The target is the PTS EIIA type-4 domain of the transcriptional regulatory protein DagR from Salmonella typhimurium.

Target sequence: DCGVILIAHGATTATSQAQYVNRVLERELFSAIDMPFEQSVHDTLETLTQMIQTRQYRRLILLVDIGSLIHFGSTISKLFQIDVLLMPNITLTSLLEVGLDLSYETSDLPQLTALLQSKNIPCQLCTPQQENGGKVL

Starting minibinder sequence: PTPAEIAAMLFAALRDLESGRYTLDDARDALTRISRRHGLHPDVLSMFLYVADDYQERKERAAQ

Structure prediction before any mutation:
């Protein structure tokens, strides 16, 4: 129902971090997409969209490490018409911290966003509606 | 069309660029047309144009 996907640069970076954190949490929370040096943004975006479609996520928490990946949140939200909570600059330490918060509640992304922001954890809720808030088409 | 079908159309344009069937201009035109036809948010079009531009830039650097 809600996906939790980590994308990170490196051949096994996202996979290794997700496996470690899932074990600490004793829960299969994080899924991973590795982005090795030779893997293009196209391939990564396509892998992400296939995962969303196959698993039929209606909401997404997308955690990314650096770079142009931060723009995936709005792209996915607008394309698939779902809410996407984008969390940038993810490191192993921040994954452990966030993983505990995500263990309690993923059914209300606006509330989770507010909670994380109150803790000064960088995140942005991307919604299908326009960002300026004036009109929904 | 469903979001999945629209995504398939967008990725098909990128694959045509990678296979050489499309020039970069062809791919950008196709992406723009798909976006316009289906009323896609500008952020979606911008991302796919960026991806096409990025592919071409990487290809040109590799050819040096």
């Amino acid at each position: 129902d809600c996906g939790v996907i980590l994308i990170a640069h490196g051949a096994t970076t996202a996979t290794s971090q997700a496996q470690y954190v899932n074990r600490v949490l004793e829960r299969e929370l994080f899924s991973a997409i590795d982005m090795p040096f030779e893997q293009s943004v196209h391939d990564t975006l396509e892998t992400l969209t296939q995962m969303i479609q196959t698993r039929q996520y209606r909401r997404l928490i997308l955690l990314v490490d650096i770079g142009s990946l931060i723009h995936f949140g709005s792209t996915i939200s607008k394309l698939f018409q779902i809410d996407v909570l984008l969390m940038p600059n993810i490191t192993l330490t921040s994954l452990l911290e966030v993983g505990l918060d995500l263990s309690y509640e993923t059914s209300d992304l606006p509330q989770l966003t507010a909670l994380l922001q109150s803790k000064n954890i960088p995140c942005q809720l991307c919604t299908p509606q326009q960002e300026n808030g004036g009109k929904v088409l | 069309p469903t979001p999945a079908e629209i995504a398939a159309m967008l990725f098909a344009a990128l694959r045509d660029l990678e296979s050489g069937r499309y020039t970069l201009d062809d791919a950008r035109d196709a992406l723009t047309r798909i976006s316009r036809r289906h009323g896609l948010h500008p952020d979606v079009l911008s991302m796919f144009l960026y991806v096409a531009d990025d592919y071409q830039e990487r290809k040109e650097r590799a050819a040096q």

All structures and binding outcomes here are computed predictions, with no measurement behind them.

The first design makes the binder substitutions A7Y/H41A/M47H/F48I and is predicted to bind far worse than the start, which remains the baseline. Originally, binder His41 rests against target Lys78, Met47 against target Phe72 and Thr75, and Phe48 against target Leu45, while Ala7 only grazes the surface. The variant cannot be placed reliably, so no single substitution can be blamed.

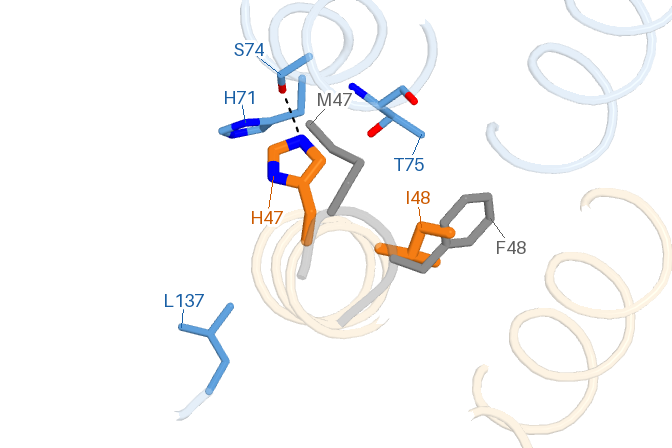
M47H/F48I near target His71, Ser74 and Thr75, with the old binder overlaid on the new pose, old side chains gray, new ones orange and target residues blue. Here and below, any dashes link polar atoms that lie close in one sampled model; only those that persist from model to model count as bonds in the text.

M9R/R28K/M47Q leaves predicted binding about the same and is not kept. Binder positions 9 and 28 make no lasting target contact before or after. Gln47 covers target Phe72 and Thr75 as methionine does and adds a hydrogen bond to Thr75, but binder Tyr50 loses target Ser68.

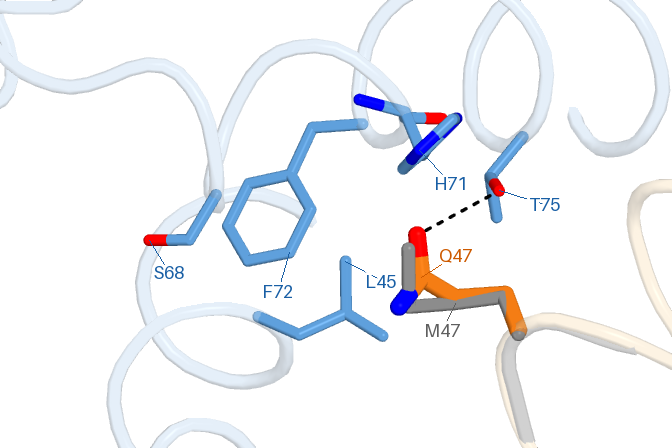
M47Q beside target His71, Phe72 and Thr75.

D43T is also computed to be neutral, and the baseline stands. Threonine still touches target Ser74 but gives up the aspartate's hydrogen bond, suggesting that this bond is dispensable here.

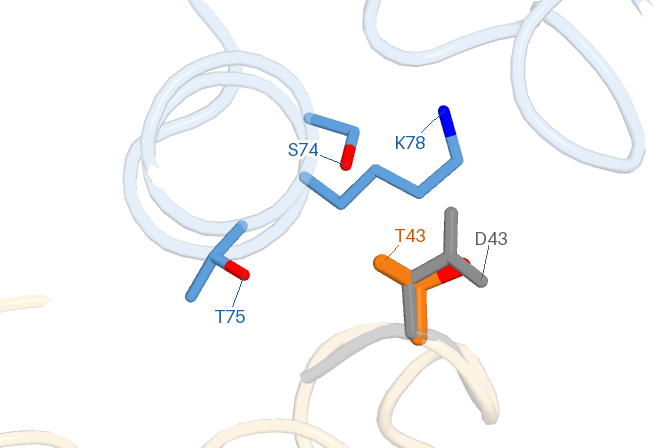
D43T beside target Ser74, Thr75 and Lys78.

F11Y/H41A/R58K is predicted to impair binding severely and is dropped. In the baseline, binder Phe11 lies among target His42, Leu45, Glu46 and Thr49, whereas binder Arg58 hardly reaches the target. An added hydroxyl may fit poorly at position 11, and alanine removes the ring that meets target Lys78. Without a dependable pose, both explanations are conjecture.

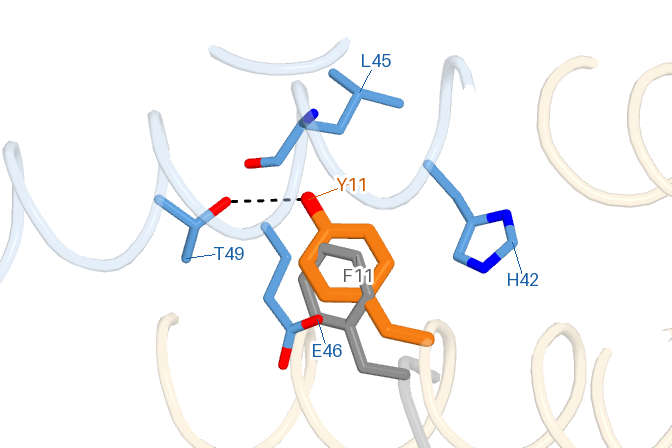
F11Y among target His42, Leu45, Glu46 and Thr49.

With A4P/M47N/V51I, the design is predicted to bind better and becomes the baseline. Pro4, early in the binder's first helix, adds target Phe80 to the existing Gln53 contact. On the third helix, Ile51 reaches target Val41 as well as His42, and Asn47 trades methionine's packing for hydrogen bonds to target Ser74 and Thr75. Broader nonpolar contact plausibly helps, though the contributions cannot be separated.

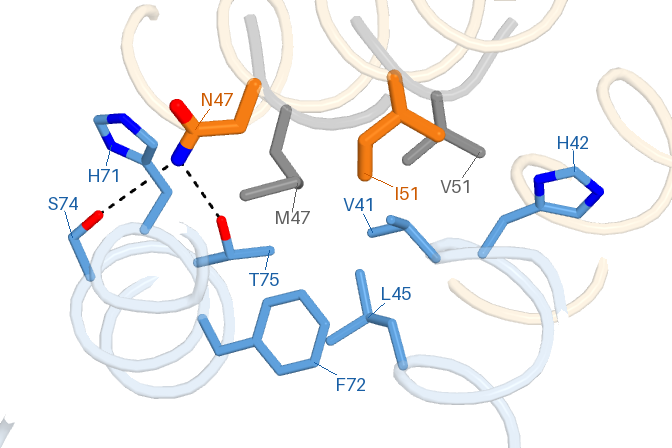
M47N/V51I with target Val41, His42, Ser74 and Thr75.

P4A/S35A/N47Q/Y55I is computed to be unfavorable, so the baseline holds. Binder Ala4 no longer reaches target Phe80, and Gln47 leans on target His71 and Thr75 without the asparagine's hydrogen bonds. Binder Ile55 retains the tyrosine's contact with target His42, while position 35 stays out of the interface. The losses at positions 4 and 47 could each contribute.

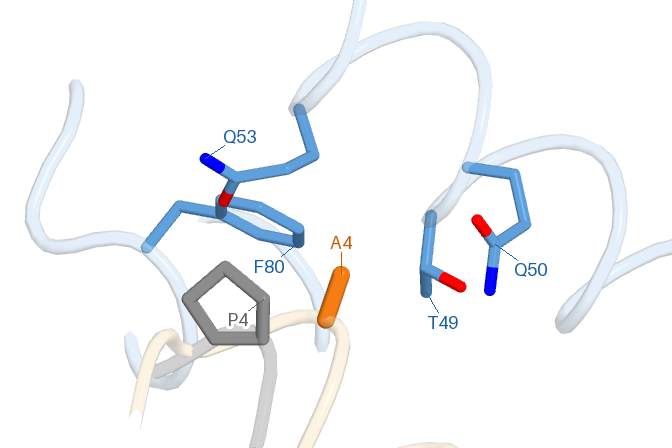
P4A near target Gln53 and Phe80.

E18R/S35A/I51L/Y55D is predicted to improve binding, and the whole set carries forward. Binder Glu18 sits close to the like-charged target Asp43. Arginine replaces that pairing with a salt bridge and hydrogen bonds to target Ser40 and His42. Binder Asp55 adds its own hydrogen bond to that histidine, while Leu51 preserves the isoleucine's contacts. Relief of charge repulsion is a likely explanation, although E18R is not tested alone.

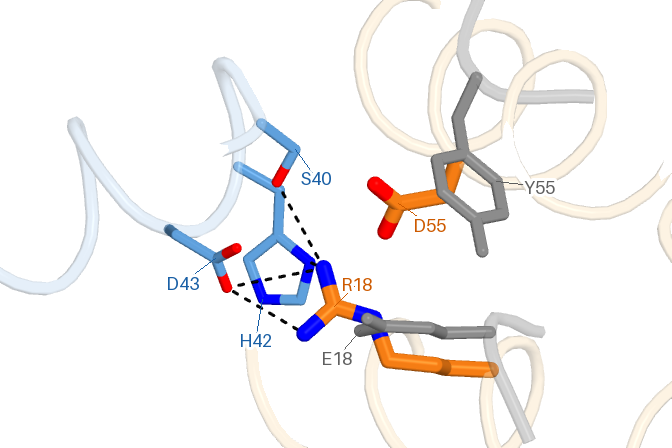
E18R/Y55D around target Ser40, His42 and Asp43.

The design carrying F11N/R18K/H41D/L51A is predicted to bind much worse and is set aside. The binder shifts, and its Asn11 makes polar contacts but loses the phenylalanine's hold on target Leu45 and Thr49. Binder Lys18 finds no stable partner, Asp41 leaves target Lys78, and Ala51 meets target His71 instead of Val41 and His42. Shrinking these hydrophobic side chains probably helps unseat the binder.

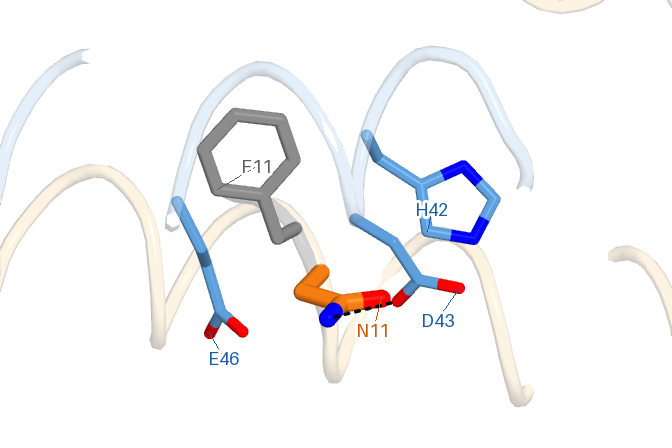
F11N near target His42, Asp43 and Glu46, with the old binder overlaid on the new pose.

P3Y/P4S/R18D/D55H is predicted to impair binding, leaving the baseline in place. Binder Asp18 puts negative charge back beside target Asp43, His55 lacks the hydrogen bond to target His42, and Ser4 loses target Phe80. Binder Tyr3 spreads from target Phe80 onto Leu79 and Gln81, apparently without making up the difference.

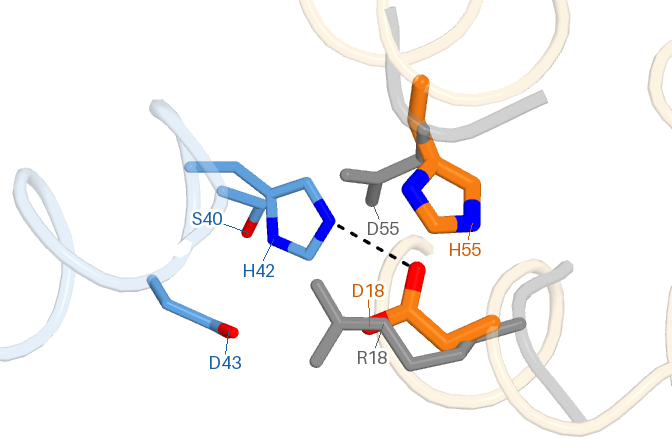
R18D/D55H around target Ser40, His42 and Asp43.

P4E/T32S/N47F/D55L makes little difference to computed binding and is not adopted. Binder Phe47 exchanges a hydrogen bond for wider packing across target Leu45, His71, Phe72 and Thr75, while Leu55 touches target His42 without bonding to it. These changes may offset one another. Binder Glu4 keeps the proline's partners, and position 32 remains uninvolved.

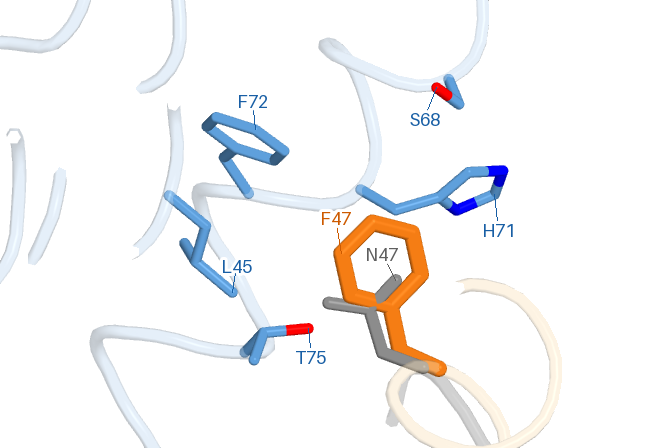
N47F among target Leu45, His71, Phe72 and Thr75.

V44Q alone is computed to be strongly unfavorable and is discarded. Val44, on the binder's third helix, lies against target Lys78, and with glutamine there no credible complex emerges. The site probably suits a compact nonpolar group better than a longer amide that needs hydrogen-bonding partners.

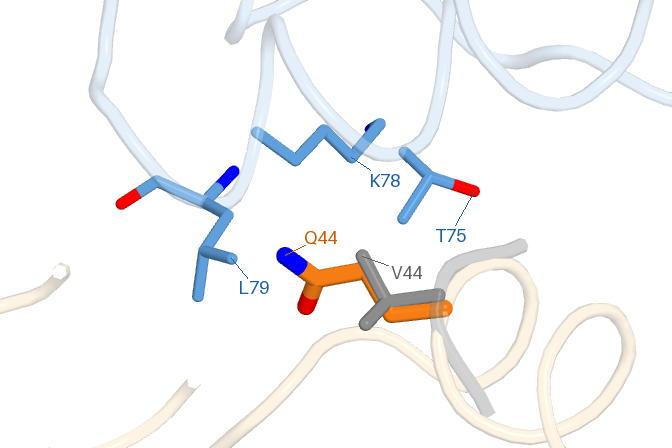
V44Q beside target Thr75, Lys78 and Leu79.

P3W/P4A/I6W/R18K is predicted to bind far worse, and the baseline is unchanged. The substitutions replace the binder prolines that meet target Phe80, enlarge a residue that only brushes target Leu79, and remove the arginine paired with target Asp43. Crowding by the tryptophans is possible, but the pose is too uncertain to establish a cause.

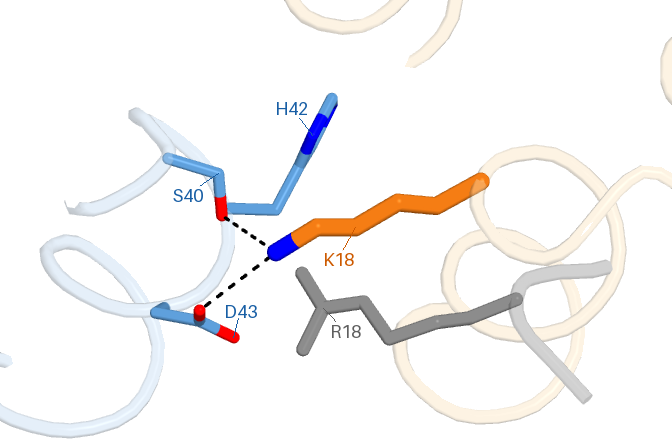
R18K near target Ser40, His42 and Asp43.

N47Q on its own is predicted to improve binding and enters the baseline. Longer by a methylene, glutamine keeps the hydrogen bond and packing with target Thr75 while also reaching Phe72, which likely explains the gain. Binder Val44 picks up target Leu79 too. The same substitution appears in an earlier, unfavorable combination, where it neither bonds to Thr75 nor reaches Phe72, so its value seems to depend on the surrounding sequence.

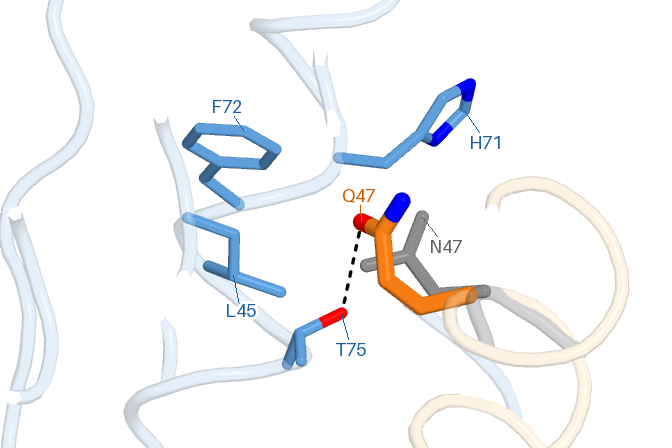
N47Q beside target His71, Phe72 and Thr75.

R18I/D43N/Q47T is predicted to impair binding greatly and is not retained. Binder Ile18 still touches target His42 but forfeits the salt bridge to target Asp43 and the hydrogen bond to Ser40. The shorter Thr47 holds target Thr75 but loses Phe72, and binder Asn43 keeps its bond to target Ser74. Binder Phe11, Leu14 and Asp55 also lose interactions with His42, suggesting that this whole patch loosens.

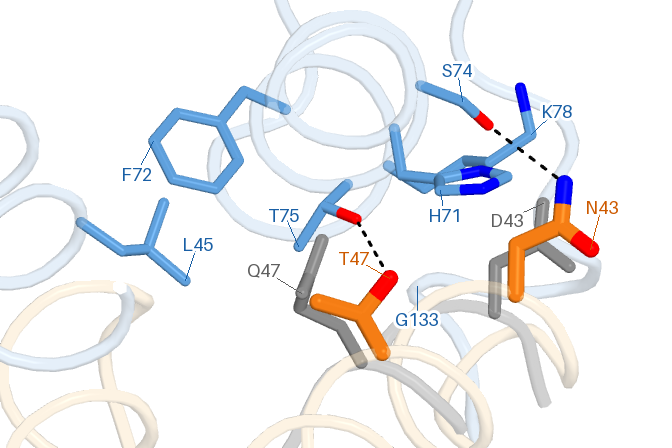
Q47T/D43N with target Phe72, Ser74 and Thr75.

P4V/Q47F/D55Q/R58Y is computed to be highly unfavorable, so the baseline stays. Binder Val4 loses target Phe80, Tyr58 loses target Ser40, and Phe47 packs broadly but cannot bond to target Thr75. Binder Gln55 keeps a hydrogen bond to target His42 without the accompanying packing. Since Phe47 is tolerated in an earlier design, the contacts do not pin this large drop on it alone.

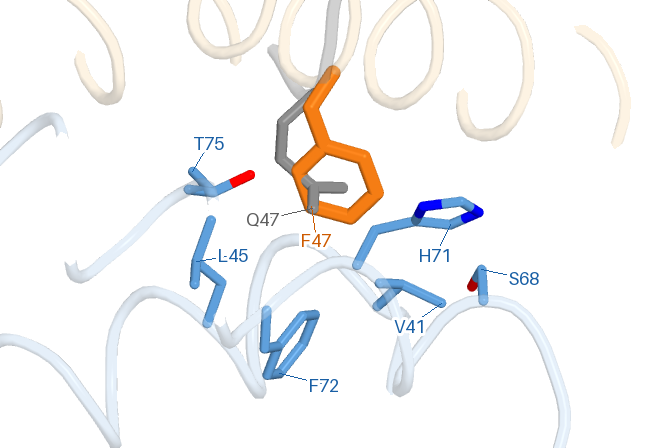
Q47F among target Leu45, His71, Phe72 and Thr75.

The best design overall is the baseline established by N47Q. It differs from the start by A4P/E18R/S35A/M47Q/V51L/Y55D and is predicted to bind far better, with a confidently modelled interface.

Final sequence: PTPPEIAAMLFAALRDLRSGRYTLDDARDALTRIARRHGLHPDVLSQFLYLADDDQERKERAAQ

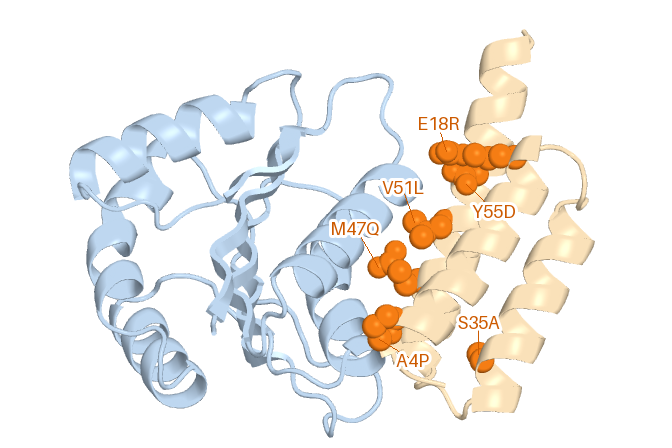
The final complex, with the target pale blue, the binder pale orange and side chains that differ from the start shown as orange spheres.

The predictions favor a binder with a hydrophobic center and well-matched polar groups around it. Binder Phe11, Leu14, Phe48 and Leu51 cover the target surface around Val41, His42 and Leu45, and a compact Val44 meets target Lys78 and Leu79. Binder Pro3 and Pro4 cover target Phe80. Glutamate at position 4 can preserve that contact, whereas designs that lose it fare worse, always with other substitutions present.

Among the binder's polar positions, the predictions favor arginine at 18, facing target Asp43 and Ser40, and glutamine at 47, where it can both bond to target Thr75 and reach Phe72. Binder Asp55 suits target His42, although leucine is tolerated in one combination, and binder Arg58 rests on target Ser40.

The clearest thing to avoid is glutamine at binder position 44. Acidic residues at 18 also look unfavorable, and lysine is not shown to stand in for arginine there. Every design replacing binder Phe11 or His41 is predicted to bind far worse. Only positions 43, 44 and 47 are tested singly, so the other preferences remain inferences from combined substitutions.